# Side-chain swaps in a minibinder against an antitermination protein

The target is an antitermination protein from Gammaproteobacteria, or possibly one domain of it. Its site is a largely helical surface with adjoining loops.

Target sequence: MRDFDIHDLVSKWGAWAVADNSNIDWPNIAAGFKGVLPYSGSKYPQCNDDEGILIDKCVAKLKQYCYEEYEIIVLHFIYRISLRNIAKYKKCSDGTIRKKVQTGLGFINGIVSILR

Starting binder: SIEEEALELFEEIEEFIRNRDEGDDEEEEEFIELIVEFLELLAKSGLGFLFYIRARRAARKKQ

Predicted structure:
């Protein structure tokens, strides 16, 4: 079995999720907006669309079962907020936030491992 | 409407990203609060994270 770094894949999912170059059919809610992506282009490595869709489905399941871990994953991997600043906001230790990130990543990795 | 509120929060978050200063604890706390409120609104509305992605793309304007 090949080594697989779920942290790296979720990080790539985060960059993929905000990128403007996806071929996925998006619901049209705000047509006509144009802007500069904060981390678009070559700033962060992205996963491909198949990987992005897979992780996005896993994150949707995480949201359903483990909302706080989902929230922390989005804060950290989409919005690039440090674990320390998340811990400050939630008034808990950095270790507590790190554990919740690992719980969320473990959840996602469990689903991915079954589907591979 | 909930969709209008979500778009307003999204636009506010995007403006914050453009002016973000990670070294300012008070601004970073405000940033997190906006995102938390946005995610809660999406959860209540049944809007998925793809709605968020679409709204983010739509709010990306070069002016």
């Amino acid at each position: 079995m090949r080594d697989f770094d779920i942290h790296d894949l979720v990080s790539k999912w985060g960059a993929w999720a905000v990128a403007d170059n996806s071929n996925i059919d998006w619901p049209n809610i705000a047509a006509g907006f144009k802007g500069v992506l904060p981390y678009s282009g070559s700033k962060y490595p992205q996963c491909n669309d198949d990987e992005g869709i897979l992780i996005d489905k896993c994150v949707a399941k995480l949201k359903q079962y483990c909302y706080e871990e989902y929230e922390i994953i989005v804060l950290h991997f989409i919005y690039r907020i440090s674990l320390r600043n998340i811990a400050k906001y939630k008034k808990c230790s950095d270790g507590t936030i790190r554990k919740k990130v690992q719980t969320g990543l473990g959840f996602i990795n469990g689903i991915v491992s079954i589907l591979r | 409407s909930i969709e209008e509120e979500a778009l307003e929060l999204f636009e506010e978050i995007e403006e914050f990203i453009r002016n973000r200063d990670e070294g300012d604890d008070e601004e970073e706390e405000e940033f997190i609060e906006l995102i938390v409120e946005f995610l809660e609104l999406l959860a209540k509305s049944g809007l998925g994270f793809l709605f968020y992605i679409r709204a983010r793309r739509a709010a990306r304007k070069k002016q």

The binder has 63 residues and three helices. Its second helix lies across target Glu71, Val74, Leu75, Tyr79, Ile81 and Tyr89. All structures and binding effects here are computed and would need to be confirmed by experiment. Each round makes two swaps in the parent sequence, the best design so far. Residues belong to the binder unless assigned to the target.

## Round 1: Ile13Ala/Arg20Gln

Ile13, in helix 1, packs against target Tyr79, and the loop residue Arg20 hydrogen-bonds to the backbone of target Tyr79 and Arg80. The variant is predicted to associate far less readily than the parent sequence. No reliable complex emerges. Both side chains become shorter, which may loosen the hold around target Tyr79.

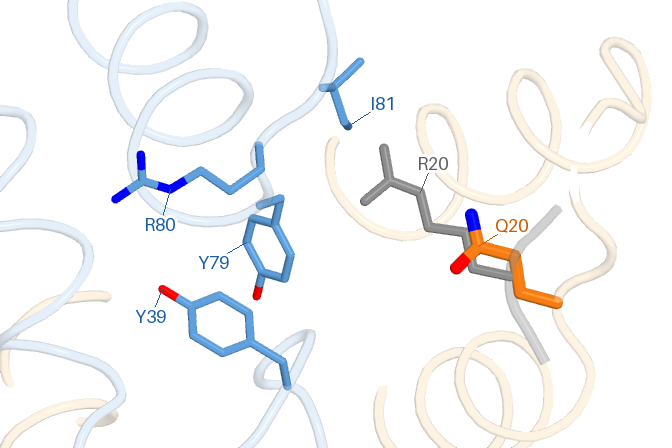
Arg20Gln near target Tyr79, Arg80 and Ile81, with the old side chain gray, the new one orange and target residues blue. Dashes in these pictures mark polar contacts in a single prediction; the text goes by what most predictions agree on, which may be fewer bonds.

## Round 2: Arg20Gln/Leu42Thr

Arg20 bonds to the target backbone, while Leu42, in helix 2, has no stable contact. When evaluated, the pair hurts predicted binding. Gln20 makes no lasting contact, Thr42 grazes target Lys63, and the binder shifts, parting Ile17 from target Tyr79. Glutamine may lack the reach to replace arginine.

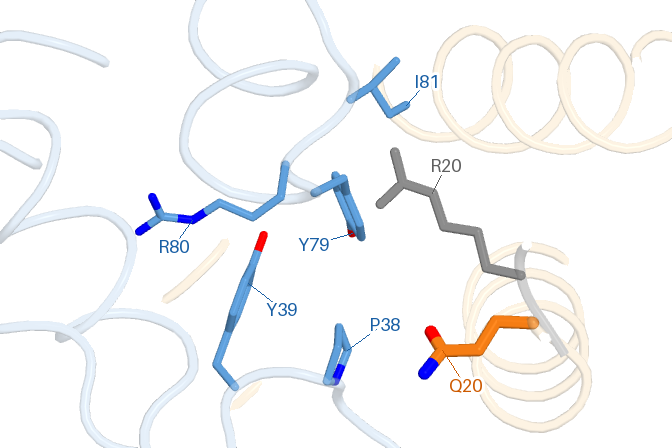
Arg20Gln near target Tyr39, Tyr79 and Arg80.

## Round 3: Ile32Met/Glu33Leu

In helix 2, Ile32 nestles among target Leu75, Ile81, Asn85 and Tyr89, and Glu33 also rests on that tyrosine. Our model suggests that these swaps greatly hinder recognition. The binder finds no dependable placement. Flexible methionine may fill the hollow less well than branched isoleucine, though Leu33 could share responsibility.

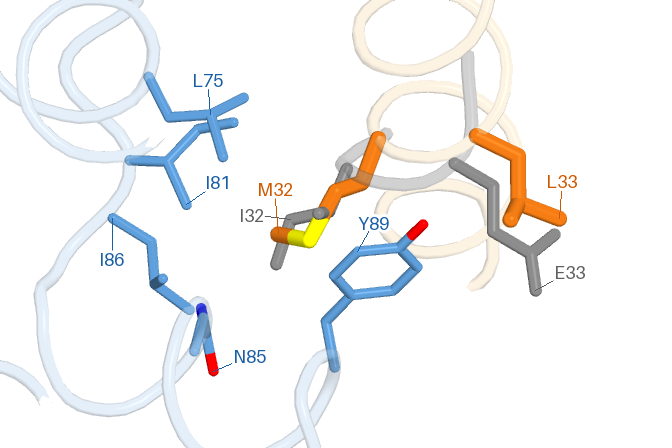
Ile32Met/Glu33Leu near target Leu75, Ile81 and Tyr89.

## Round 4: Ile17Val/Arg56Lys

Ile17, in helix 1, touches target Pro38 and Tyr79, whereas Arg56, in helix 3, has no regular partner. The binder bearing these swaps is expected to stick about as well as the parent sequence, which is retained. In a shifted pose, Val17 meets target Leu37 and Tyr79, and Lys56 brushes target Trp26. Valine apparently preserves enough hydrophobic contact.

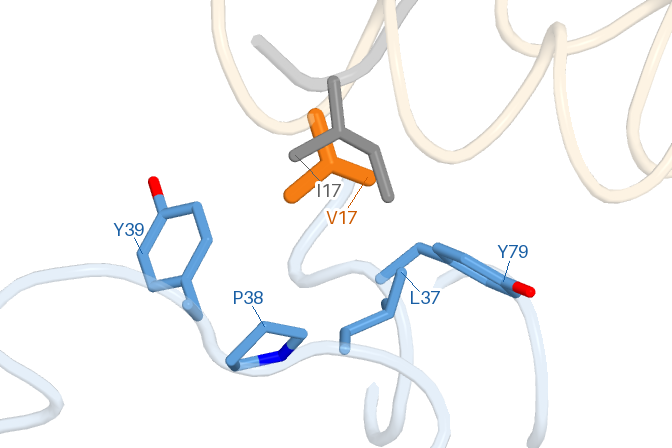
Ile17Val near target Leu37, Pro38 and Tyr79.

## Round 5: Arg20Gln/Ile32Thr

Arg20 supplies backbone hydrogen bonds, and Ile32 sits between target Leu75, Ile81, Asn85 and Tyr89. From what the model says, the pair likely diminishes binding sharply. No convincing pose results. The loss exceeds that with Gln20 in round 2, suggesting that small, polar threonine suits this mostly hydrophobic hollow poorly.

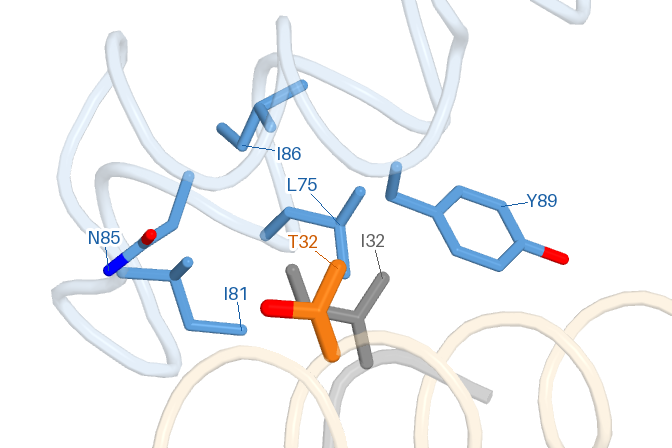
Ile32Thr near target Leu75, Ile81 and Tyr89.

## Round 6: Phe31Tyr/Phe51Tyr

Phe31, in helix 2, lies against target Tyr79 and Ile81, while Phe51, in helix 3, has no persistent contact. With both hydroxyls added, the modelled binder appears to bind less tightly. Tyr31 keeps both neighbors and Tyr51 remains free, but the binder moves, losing Ile13's packing and Arg20's hydrogen bonds. Those losses may outweigh new helix 2 contacts with target Tyr67 and Leu75.

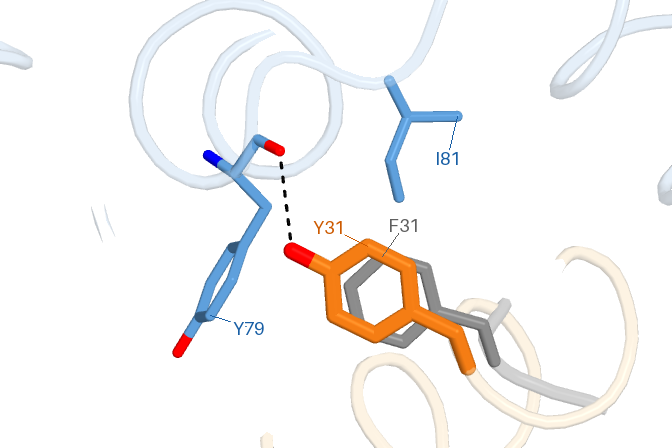
Phe31Tyr beside target Tyr79 and Ile81.

## Round 7: Leu50Thr/Lys61Arg

In helix 3, Leu50 only grazes target Asp56, and Lys61 has no stable partner. The variant is predicted to associate more readily and becomes the parent sequence. Thr50 packs against target Ala17 and Asp56 and hydrogen-bonds to the aspartate, while Arg61 forms a salt bridge with target Asp20. As the pose adjusts, Arg54 bonds to the backbone of target Ala17, and Leu39's backbone to target Tyr67. Polar partners for two acidic residues plausibly secure helix 3, although neither swap is tested alone.

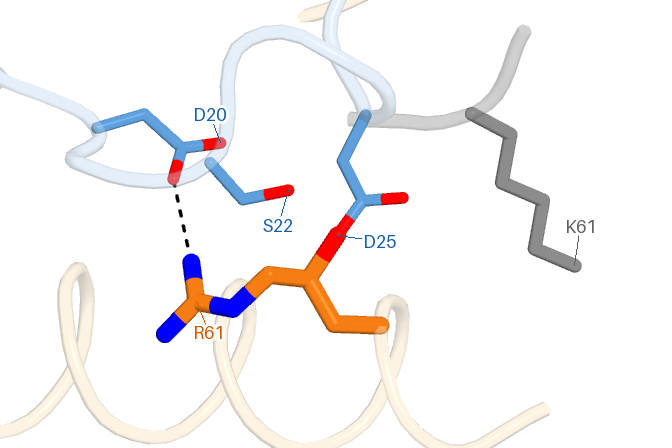
Lys61Arg near target Asp20, Ser22 and Asp25, with the old binder laid onto the new pose.

## Round 8: Glu28Met/Arg54Lys

Glu28, in helix 2, lightly touches target Ile81 and Asn85. Arg54 rests on target Trp16 and bonds to the backbone of that residue and target Ala17. On evaluation, the swaps hurt computed binding. Met28 packs more closely and Lys54 keeps both bonds, but the binder shifts. The likely cost lies elsewhere, as Arg20 loses its hydrogen bonds and Phe31 leaves target Tyr79.

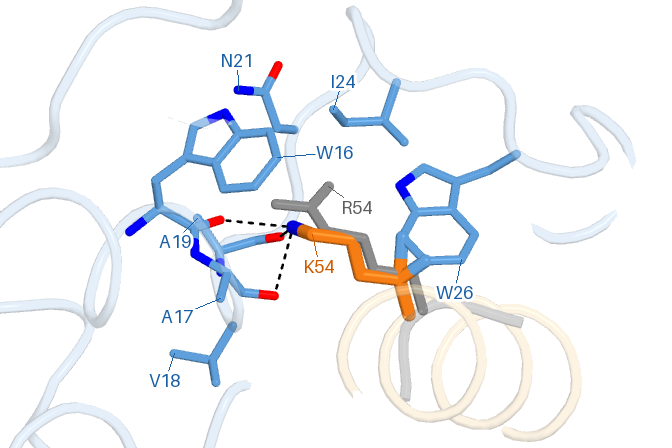
Arg54Lys near target Trp16 and Ala17, with the old binder laid onto the new pose.

## Round 9: Ile35Ala/Arg54Lys

Ile35, in helix 2, spans target Leu75 and Tyr79, and Arg54 holds target Trp16 and Ala17. Our model suggests that this pair severely hinders recognition. Ala35 reaches only the tyrosine, Lys54 disengages, and Ile32 also loses target Leu75 as the pose changes. Alanine probably leaves a gap in the hydrophobic center.

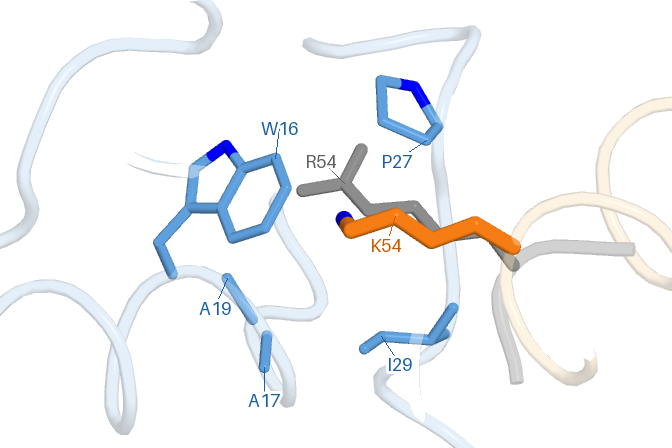
Arg54Lys near target Trp16, Ala17 and Ala19.

## Round 10: Glu14Arg/Ile35Met

Glu14, in helix 1, makes no consistent contact, while Ile35 touches target Leu75 and Tyr79. The binder bearing these swaps is predicted to stick far worse than the parent sequence. Met35 misses target Leu75, and Arg14 skims target Gly35 and Val36. Helix 1 moves toward that stretch and off target Tyr79. Hydrophobicity alone may be insufficient at position 35, though Arg14 could also drive the movement.

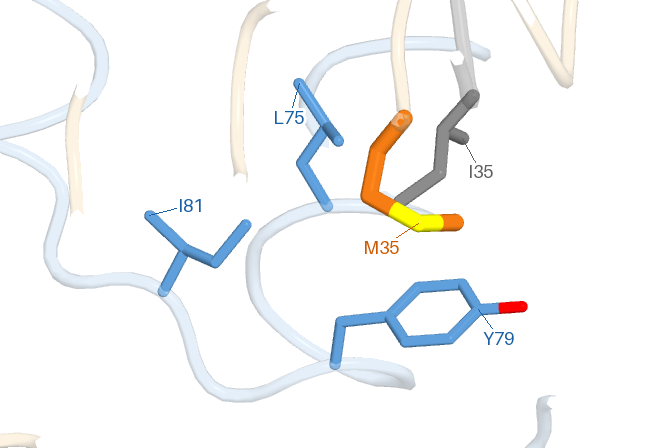
Ile35Met near target Leu75, Tyr79 and Ile81.

## Round 11: Glu28Lys/Leu47Ile

Glu28 brushes target Ile81 and Asn85, and the loop residue Leu47 makes a backbone hydrogen bond with target Lys63. By the model's account, the pair likely diminishes binding greatly. Lys28 just reaches target Asn85, Ile47 loses the bond, and Ile13, Ile17 and Arg20 all release target Tyr79. A positive charge may be unwelcome in a region that includes target Arg80 and Lys88.

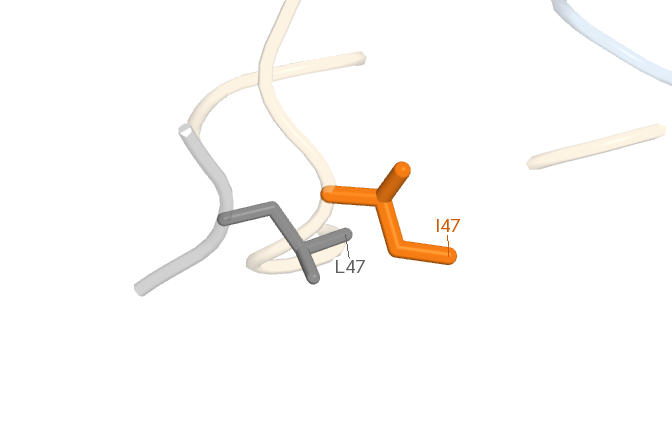
Close-up of Leu47Ile, with no target residue near enough to be drawn.

## Round 12: Glu28Gln/Ile53Trp

Glu28 skims target Ile81 and Asn85, and Ile53, in helix 3, grazes target Tyr79. With these swaps, the modelled binder appears to bind much less tightly. Gln28 keeps the faint contacts and Trp53 packs against target Trp26, but Arg20's bonds and Thr50's contact with target Ala17 disappear. The bulky indole may displace the binder, although position 28 also loses its charge.

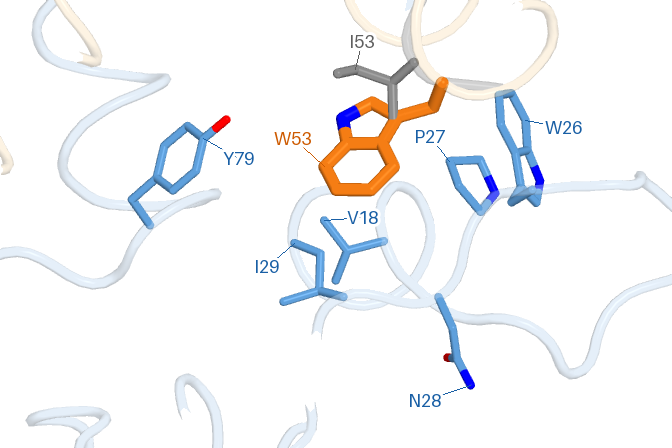
Ile53Trp near target Val18, Trp26 and Tyr79.

## Round 13: Glu33Arg/Leu47Ile

Glu33 lies against target Tyr89, and Leu47's backbone bonds to target Lys63. The variant is expected to associate about as readily as the parent sequence and is not carried forward. Arg33 still rests on the tyrosine, suggesting that a long side chain of either charge serves. Ile47 again loses its bond, while Glu28 gains one to target Asn85. The tolerance of Ile47 here points toward Lys28 as the main problem in round 11.

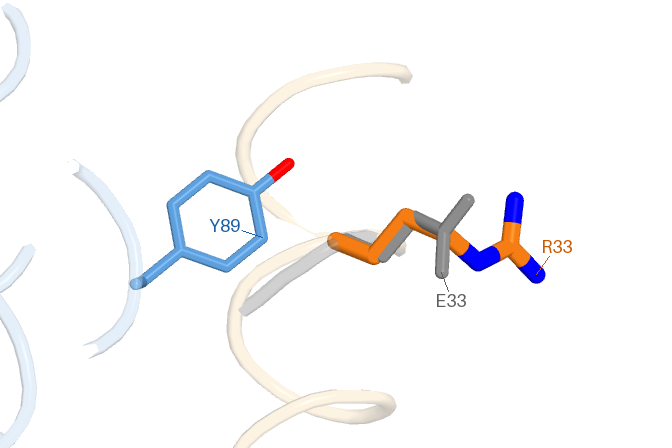
Glu33Arg beside target Tyr89, with the old binder laid onto the new pose.

## Round 14: Arg20Leu/Ile35His

Arg20 bonds to the backbone of target Tyr79 and Arg80, and Ile35 covers target Leu75 and Tyr79. Evaluation indicates that the pair badly hurts predicted binding. No trustworthy complex forms. Leucine's side chain cannot donate hydrogen bonds, and histidine brings a polar ring to a hydrophobic patch, so either could be responsible.

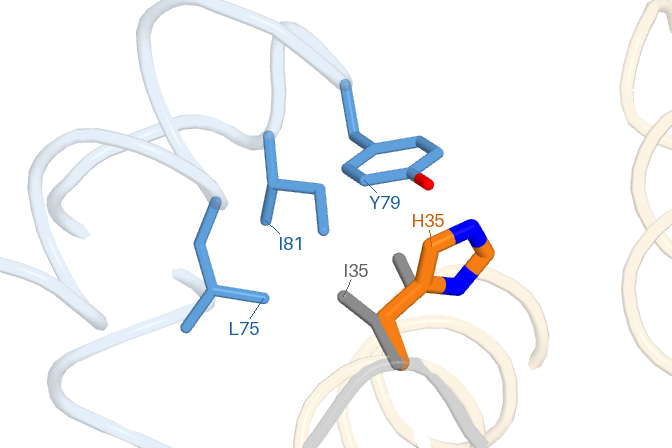
Ile35His near target Leu75, Tyr79 and Ile81.

## Round 15: Glu14Ile/Phe31Leu

Glu14 has no regular partner, and Phe31 contacts target Tyr79 and Ile81. Our model suggests that the swaps strongly hinder recognition. Ile14 settles against target Leu37, Leu31 disengages, Arg20 loses its bonds, and Phe49 leaves target Val74. As in round 10, a new contact from position 14 may draw the binder out of place.

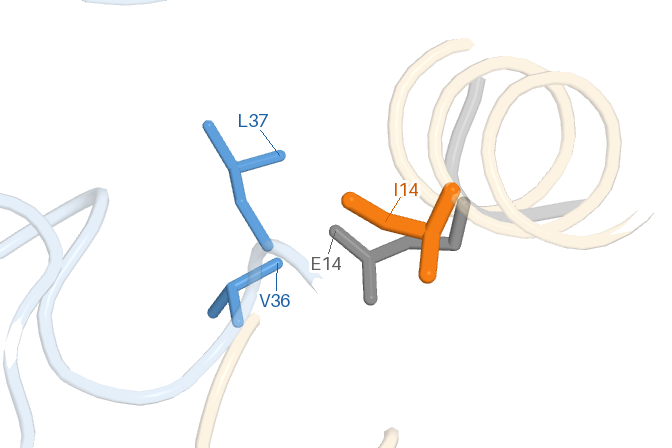
Glu14Ile near target Val36 and Leu37, with the old binder laid onto the new pose.

## Round 16: Glu15Arg/Phe49Ile

Glu15, in helix 1, makes no lasting contact, while Phe49, in helix 3, touches target Val74, Ile78 and Tyr79. The binder bearing these swaps is predicted to stick better and becomes the parent sequence. Ile49 keeps target Val74 and Ile78. Thr50 gains target Trp16 and Ile53 gains target Val18, although Arg54 loses its bond to target Ala17. The smaller side chain may let helix 3 seat more closely. Arg15 has no steady partner, but an indirect contribution cannot be excluded.

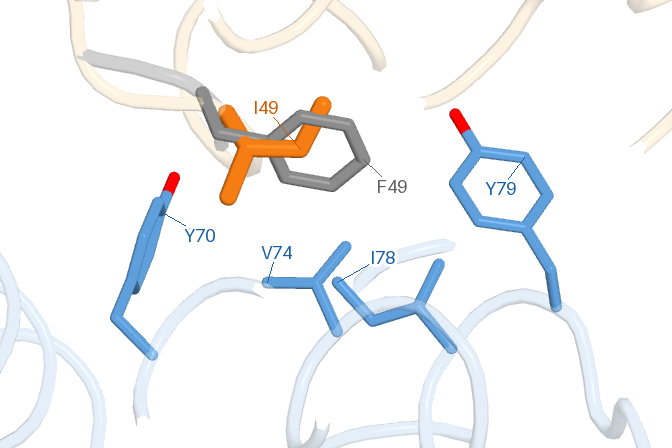
Phe49Ile near target Tyr70, Val74, Ile78 and Tyr79.

## Round 17: Phe31Leu/Arg54Lys

Phe31 now packs only against target Ile81, and Arg54 rests on target Trp16 and bonds to its backbone. From what the model says, the pair likely has little effect on binding, so the parent sequence stands. Leu31 keeps target Ile81, and Lys54 holds target Trp16 while adding target Ala17 and Ala19. The losses in rounds 8, 9 and 15 may therefore reflect the accompanying swaps or the earlier background.

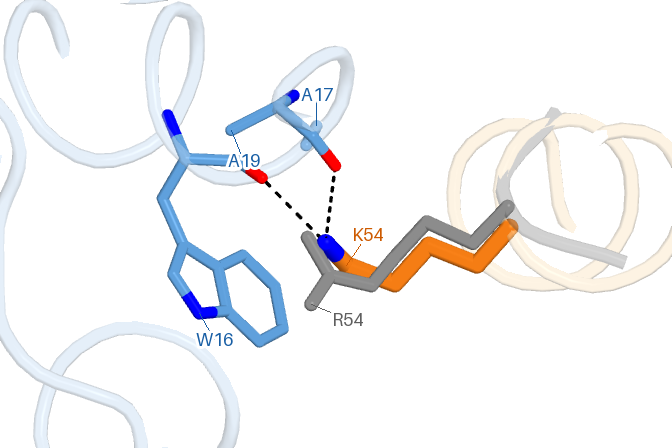
Arg54Lys near target Trp16, Ala17 and Ala19.

## The resulting design

The best design comes from round 16 and carries Glu15Arg/Phe49Ile/Leu50Thr/Lys61Arg. It is predicted to bind far better than the starting binder, with a confidently modelled interface.

Final binder: SIEEEALELFEEIERFIRNRDEGDDEEEEEFIELIVEFLELLAKSGLGITFYIRARRAARRKQ

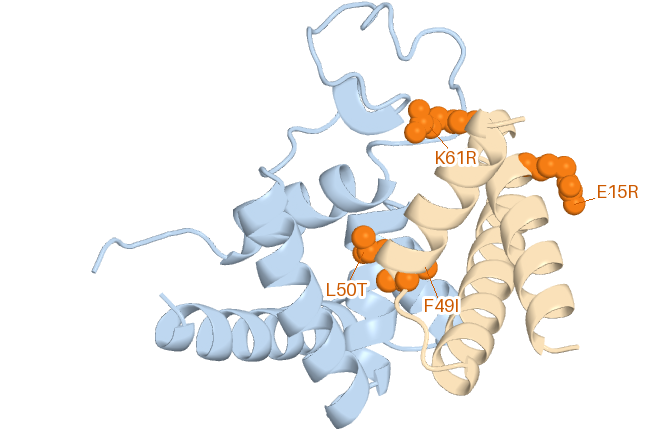
The whole complex, with the target pale blue, the binder pale orange and side chains that differ from the start as orange spheres.

## What the target wants

The predictions favor branched hydrophobic side chains at the center: Ile32 and Ile35 over target Leu75 and its neighbors, flanked by Val36 and Leu39. Target Tyr79 is best served by aliphatic residues at 13 and 17, with Arg20 bonding to its backbone. Along helix 3, they favor compact Ile49 against target Val74 and Ile78, a small hydrogen-bond donor at 50 for target Asp56, arginine or lysine at 54 beside target Trp16, and Arg61 for target Asp20.

Valine at 17, arginine at 33 and, in the final background, leucine at 31 appear tolerated. The predictions disfavor variants that replace Arg20, Ile32 or Ile35, give up glutamate at 14 or 28, or put tryptophan at 53, although every swap is judged as half of a pair. New contacts seldom appear to compensate for losing the hold around target Tyr79.